# An antibody Fv against a loop of a Holliday junction resolvase

A phenylalanine, set between a proline and a tyrosine, marks the loop where an antibody Fv is modelled to meet its target, a Holliday junction resolvase from Eubacteriales. Charged residues flank this hydrophobic stretch, and a helix lies beside it. All structures and binding effects described here are computed predictions, not measurements.

Target sequence: MSINSKQKGKAGELELAKELAKYGYETRRSVQYNGKTEDSEADLVGLPGIHIECKRVEKLNIDDALEQADRDNKGKRDLPFYERVLPVVFHRKNRKKWKVTMYMEDFIELYREWSNGRG

Starting Fv: VH: QVQLVQSGGEVKKPGASVKVSCKASGYSFTSPFLSWVRQAPGQGLEWMGWIHTETGETKYAQKVQGRVSMTIDTHTSTANMELRSLRSDDTAVYYCAKRLIKLKKDGNNEEEAVWGQGTTVTVSS VL: DVVMTQSPLSLPVTLGQPASISCRSSQSLQNGNGNNFLSWFQQRPGQSPRRLIYKASTRDSGVPDRFSGSGSGTDFTLKISRVEAEDVGVYYCMQDHQSPVTFGGGTKVEIK

Here is the predicted structure of the unmutated complex.
Amino acid sequence: MSINSKQKGKAGELELAKELAKYGYETRRSVQYNGKTEDSEADLVGLPGIHIECKRVEKLNIDDALEQADRDNKGKRDLPFYERVLPVVFHRKNRKKWKVTMYMEDFIELYREWSNGRG
Amino acid sequence: QVQLVQSGGEVKKPGASVKVSCKASGYSFTSPFLSWVRQAPGQGLEWMGWIHTETGETKYAQKVQGRVSMTIDTHTSTANMELRSLRSDDTAVYYCAKRLIKLKKDGNNEEEAVWGQGTTVTVSS
Amino acid sequence: DVVMTQSPLSLPVTLGQPASISCRSSQSLQNGNGNNFLSWFQQRPGQSPRRLIYKASTRDSGVPDRFSGSGSGTDFTLKISRVEAEDVGVYYCMQDHQSPVTFGGGTKVEIK
């Protein structure tokens, strides 16, 4: 990974954090400095129940990104519902809105809760 | 060696409140969730909710939503469940339960569940 | 809510013989990775429940290998290969795939 790729990844994560703040979620980049942060593989921390993978790129392979997010989530998608953490890819191209990509099963879990609230 | 020890049984009148405590002792573990489950006389098991023992976050079963409060005292390693506005159908044995993961040197971790001994709550006039 | 239906409700058995308990869920308990969020509990007379099996087929630490779980999706089975006197009690299945946690009605195992 080149130094320019690391700088672009950092900038994309900070951009996403600013966007999430508009919705009332304070997030920050995961600290990679000491070994104690190894348990937090998300690109941002601060969105409960969601493992954030951030891709600020013009060309995205959705399957590869999701598989990376799932791997970095360390099996938490397979926990009982109350411990479960869902891997979600937040991604954006220049001049386009932020989008999320996630497994359909995980979306349906969120949809169930949302549809119950519309009651 | 990990144990969940609950407070003693209680007899209450309808409309009163009850507080059941659950004290954890033993080794540290990786799952921070503690659940409360109850069992009416001669009946099966009913989940009441969980508490995250580090953050205090809770989720309650709909049937008891609005009448239940779950808290944690980290200094004493004690979880508390308070059920308010008691009815006769709240008569039950109340259990706390927790998932335990034992880390092993070979990386093949073992999991088990631990339950408290139960607290009998009787609601009668 | 996910309804958990057990059968039989009562299971008289002879010591040393096998026992089999069925649990059916109203919705699939299997996620996209093939994990089934189904647990089996044993409650001996006068005691707290004890988990025997989680994720349909994985035994908890310290559970004898005469207990085995199988099944997937909506149909699950707990088997005791040779029943011992200490196996008397009520057995419950439970799902924690989706909120709320729900239990089966129980199967009472007793020695003839």

Numbering runs sequentially along each chain. Binder residues are marked heavy or light, and all others belong to the target. At the outset, light CDR-L1 gathers around target D78, light CDR-L3 lies along F81, and the heavy chain meets Y82 and E83. Each candidate is made from, and compared with, the best design so far, called the incumbent.

## The light chain between loop and helix

The binder is altered by light H97Y, in CDR-L3, and its predicted grip on the target stays much as it was. The histidine bonds to target R84 through its backbone. Tyrosine keeps that bond, rests against R84 and adds a hydrogen bond to E105, while light D96 loses touch with F81. These changes may offset each other, and the starting design remains the incumbent.

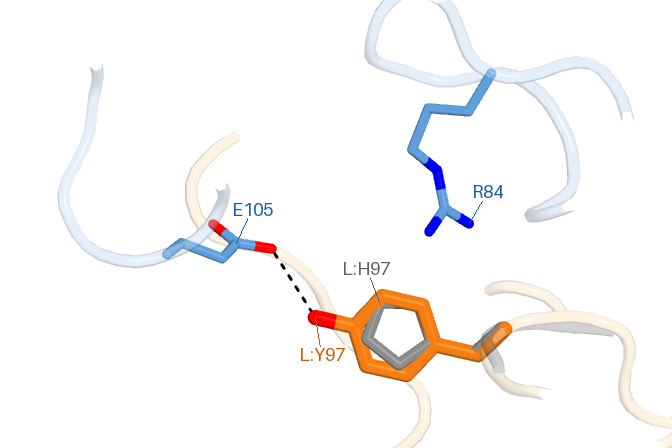
Light H97Y near target R84 and E105, with the old side chain gray, the new one orange and target residues blue. Here and below, any dashes link polar atoms that lie close in one sampled model; the description keeps to bonds found in a majority of the models.

Light G32K with light N35D, both in CDR-L1, is a large predicted loss for binding. In the incumbent, the glycine backbone bonds to target E105 and the asparagine lies against D78. The candidate cannot be placed reliably, so its contacts are unknown. An aspartate beside D78 could be repelled, and lysine could crowd the space glycine leaves, but the two effects cannot be separated.

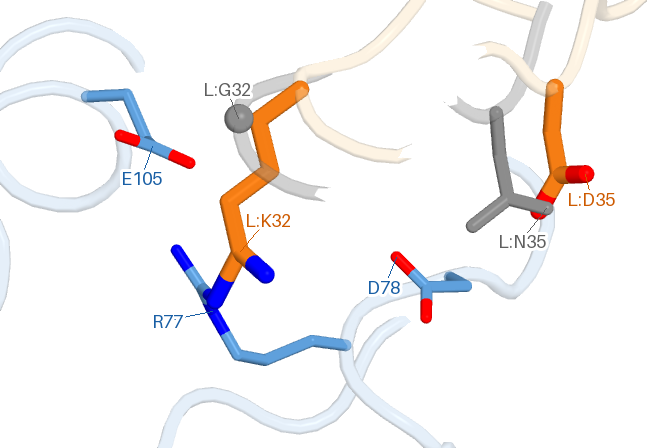
Light G32K and light N35D, with target R77, D78 and E105.

For heavy E54D with light G32S, the model expects binding to rise. Heavy position 54, in CDR-H2, has no stable contact in either form. The serine preserves the backbone bond to target E105 and adds side-chain hydrogen bonds to R77 and E105. A small hydroxyl linking loop and helix is the likelier explanation, though it is not tested alone. Both swaps enter the incumbent.

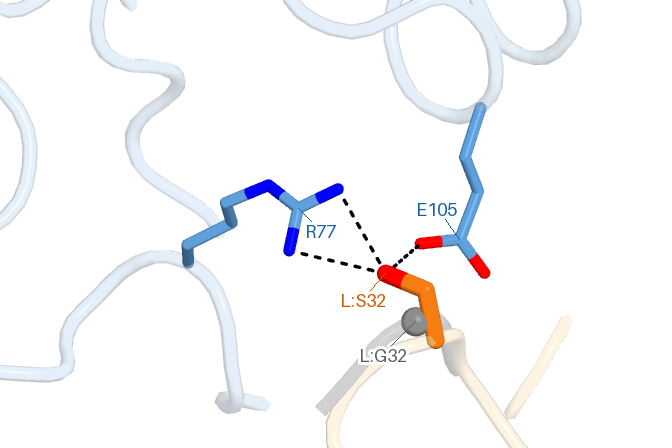
Light G32S, with target R77 and E105.

The model says light N31D with light S99F weakens the interface. In CDR-L1, light N31 hydrogen-bonds to target D78, whereas the aspartate forms a salt bridge with R84. In CDR-L3, phenylalanine touches F81 as serine did. The whole Fv shifts, bringing heavy L103 against K74. Light S32 loses its hydrogen bonds to R77 and E105, merely leaning on E105 and bonding through its backbone to E109. The new salt bridge apparently does not repay this disruption, and the pair is dropped.

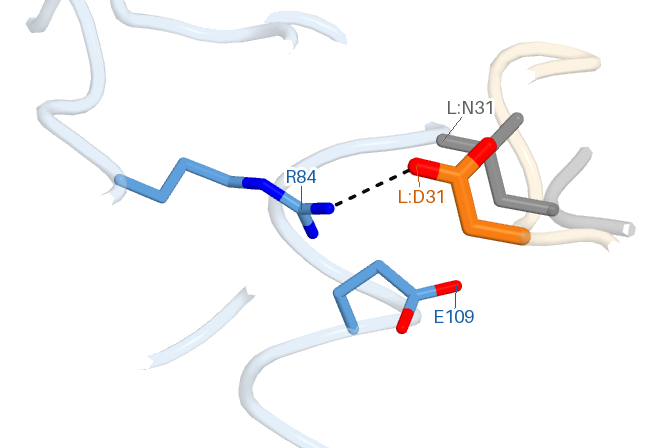
Light N31D, with target R84 and E109 and the old binder laid onto the new pose.

Light Q98L and light V101L are evaluated together, and the predicted effect on binding is neutral. At CDR-L3 position 98, a hydrogen bond to target R112 gives way to nonpolar contact with the same arginine. Light L101 meets F81 and Y82 as valine did, and heavy I101 gains contact with E83. The extra hydrophobic bulk seems tolerated without being useful, so the incumbent stands.

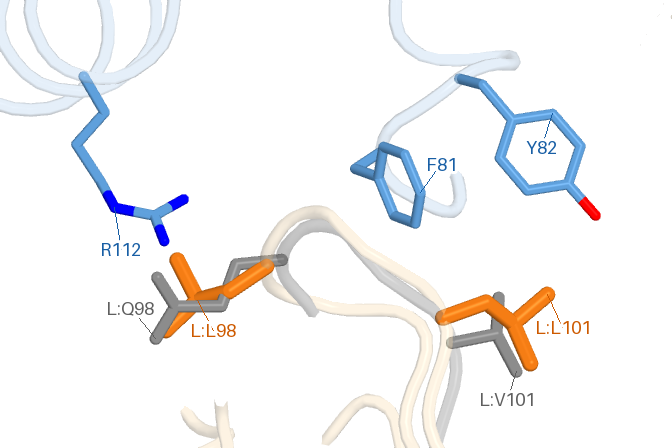
Light V101L and light Q98L, with target F81, Y82 and R112.

## The heavy-chain loops and the flanking acids

The binder is next altered by heavy R99L, in CDR-H3, which tightens its predicted grip. The arginine lies against target P80 and E83, hydrogen-bonds to Y82 and forms a salt bridge with E83. Leucine keeps only the P80 contact, while heavy I101 settles against E83. Burying a charge beside proline and an aromatic ring may cost more than the salt bridge returns, making a compact hydrophobe the better fit. The swap is carried forward.

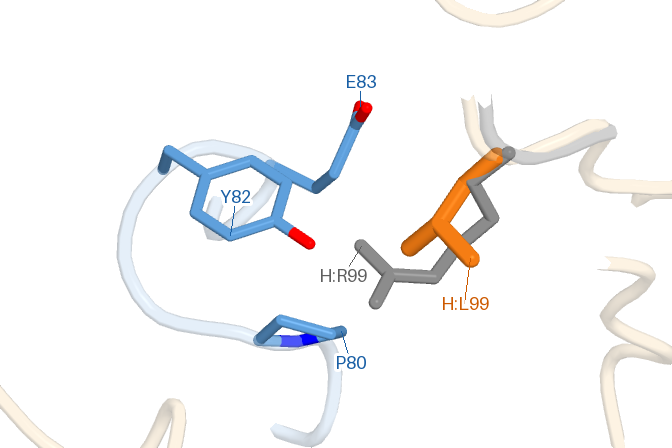
Heavy R99L, with target P80, Y82 and E83.

Heavy D54E with heavy N108G is a predicted loss for binding. Neither position touches the target consistently, before or after. Elsewhere, heavy L99 leaves P80 and heavy I101 leaves L79 and E83, while heavy L103 reaches L79. A glycine may loosen CDR-H3, but contacts at the swapped positions do not explain the result. The incumbent is retained.

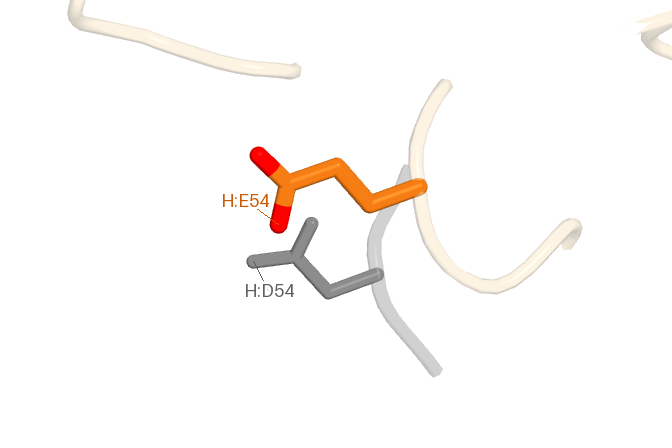
Heavy D54E, with no target residue close enough to be drawn.

For heavy P32D with light N33G, the model expects binding to fall sharply. The CDR-H1 proline only grazes target E83, while the CDR-L1 asparagine lies against D78 and hydrogen-bonds to it. No dependable binding arrangement emerges for the candidate. Placing an acid near E83, removing a partner of D78 and making both loops more flexible could all contribute. Neither swap is kept.

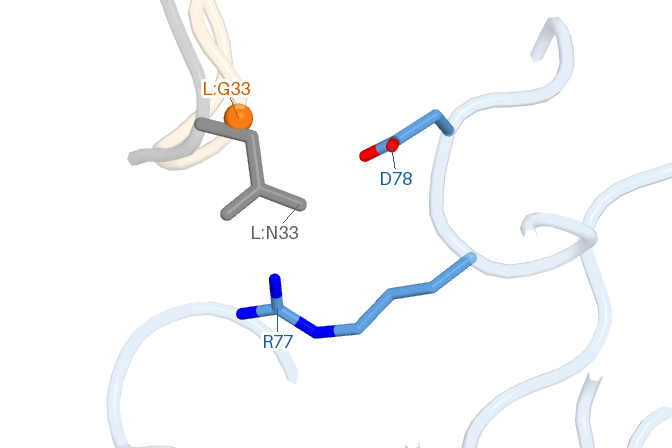
Light N33G, with target R77 and D78.

The model says heavy F33N with heavy D54E strengthens the interface. The CDR-H1 phenylalanine rests against target Y82 and E83. Asparagine gives up Y82 but stays against E83 and hydrogen-bonds to it, and an amide plausibly suits this carboxylate better than an aromatic ring does. Heavy position 54 returns to its original glutamate, still without a stable contact. The asparagine is the more evident cause, though it is not isolated, and the pair becomes part of the incumbent.

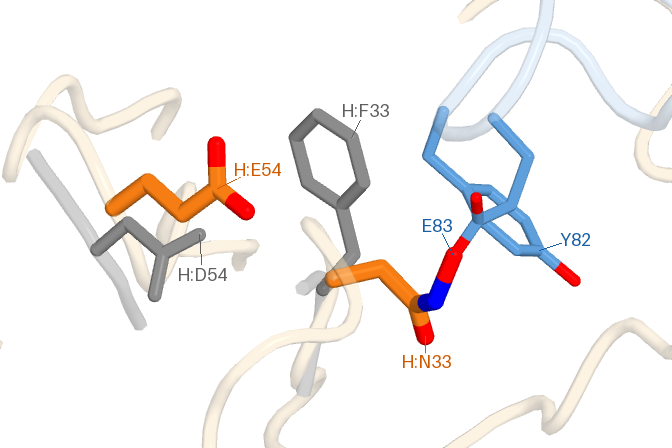
Heavy F33N and heavy D54E, with target Y82 and E83.

## Both chains around the target loop

Light S32T and light D96W are evaluated together, and the prediction for binding is strongly unfavorable. Threonine reproduces the serine's bonds to target R77 and E105. Light D96, in CDR-L3, fits against P80, F81 and Y82, bonds backbone to backbone with F81 and hydrogen-bonds to Y82. Tryptophan retains only the P80 contact. Heavy L100 moves against P80 and Y82, while heavy N33, L99 and I101 lose close contact with E83, P80 and L79, respectively. The indole is probably too large here, and the candidate is set aside.

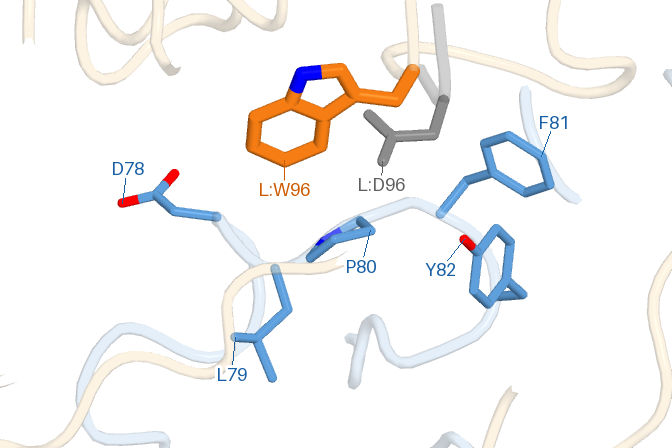
Light D96W, with target D78, L79, P80, F81 and Y82.

Altering the binder by light N33S and light K55P loosens its predicted grip. Serine still hydrogen-bonds to target D78 but no longer lies snugly against it. Proline, in CDR-L2, cannot supply the lysine's hydrogen bond to the D78 backbone. Heavy L99, I101 and L103 also part from P80, L79 and K76, respectively, although heavy L100 reaches P80. A weaker hold around D78 may unsettle the neighboring contacts, and the incumbent stays.

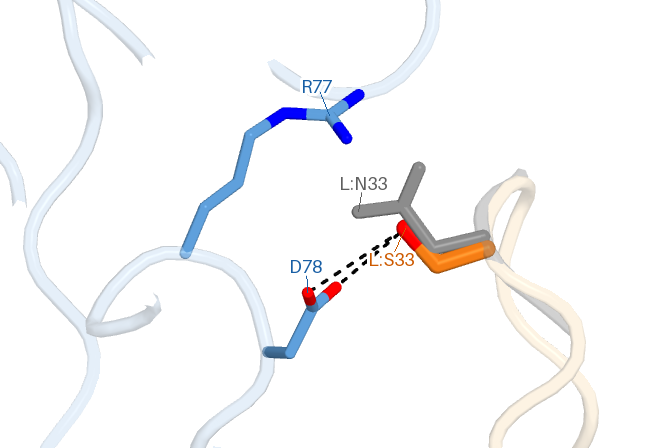
Light N33S, with target R77 and D78.

Heavy I101V, in CDR-H3, is predicted to be binding-neutral. Valine touches target L79 and E83 just as isoleucine does, so the extra carbon appears dispensable. The incumbent keeps its isoleucine.

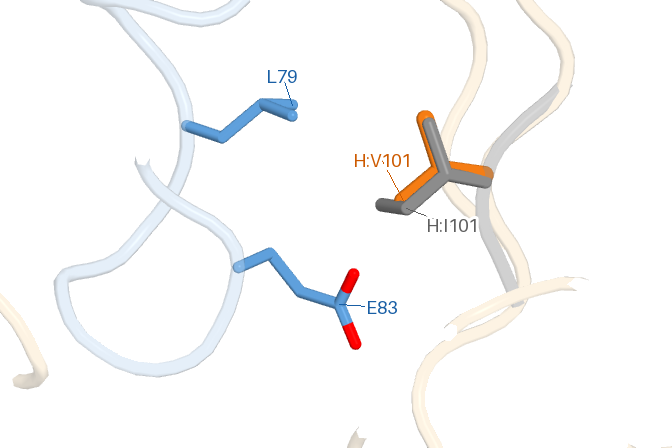
Heavy I101V, with target L79 and E83.

For light D96R, the model expects binding to fall. Arginine keeps the P80 contact and the backbone bond to F81, and gains a salt bridge with target E83. It loses the aspartate's close fit against F81 and Y82 and the hydrogen bond to Y82, while heavy N33 no longer rests against E83. As with tryptophan, a larger side chain seems to spoil the fit, and aspartate is retained.

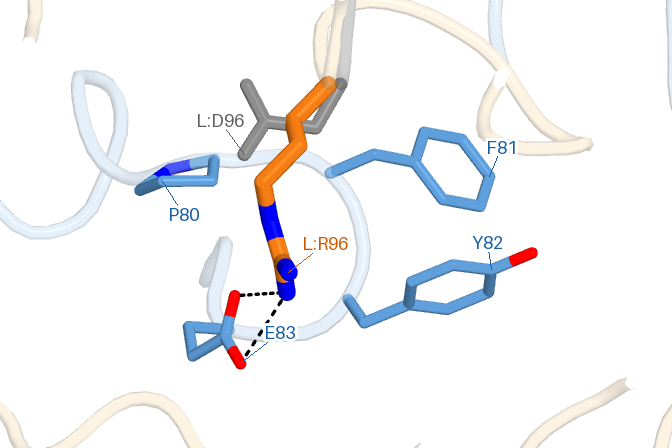
Light D96R, with target P80, F81, Y82 and E83.

The model says heavy L99R with heavy E112F weakens the interface. Heavy position 112, in CDR-H3, has no stable target contact either way. Arginine restores the salt bridge with E83 but gives up the leucine's contacts with P80 and Y82. Heavy N33 loses its hydrogen bond to E83, and heavy I101 and L103 leave L79 and K76. This agrees with the earlier preference for leucine, although the phenylalanine may share the blame. The incumbent is unchanged.

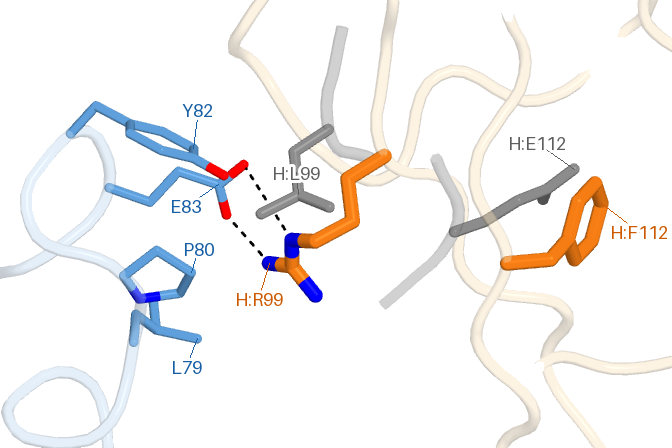
Heavy L99R and heavy E112F, with target L79, P80, Y82 and E83.

## What the site asks of a binder

The best design overall carries light G32S, heavy R99L and heavy F33N. Its interface is modelled with confidence, and its predicted binding is far better than that of the starting Fv.

Best design: VH: QVQLVQSGGEVKKPGASVKVSCKASGYSFTSPNLSWVRQAPGQGLEWMGWIHTETGETKYAQKVQGRVSMTIDTHTSTANMELRSLRSDDTAVYYCAKLLIKLKKDGNNEEEAVWGQGTTVTVSS VL: DVVMTQSPLSLPVTLGQPASISCRSSQSLQNSNGNNFLSWFQQRPGQSPRRLIYKASTRDSGVPDRFSGSGSGTDFTLKISRVEAEDVGVYYCMQDHQSPVTFGGGTKVEIK

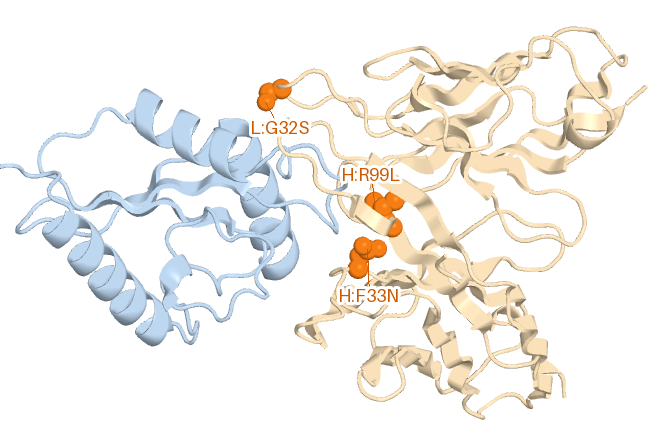
The whole final complex, with the target pale blue, the binder pale orange and side chains that differ from the start as orange spheres.

The predictions favor a close fit along target D78 to E83. Around D78, they favor neutral hydrogen-bonding groups, namely the asparagines at light 31, 33 and 35, supported by light K55 and the ring of light F37. A small hydroxyl at light 32 links R77 to E105. The stretch from L79 to Y82 suits leucine at heavy 99, isoleucine or valine at heavy 101, and the short aspartate at light 96, with heavy W50 and light V101 against the aromatic rings. E83 appears best served by neutral donors, heavy S31 and N33.

The predictions disfavor large side chains at light 96 and, on the evidence of paired swaps, adding acids or trimming side chains around D78. They also disfavor arginine at heavy 99 or light 96, where a salt bridge to E83 is modelled but binding is expected to be weaker than with the compact residue.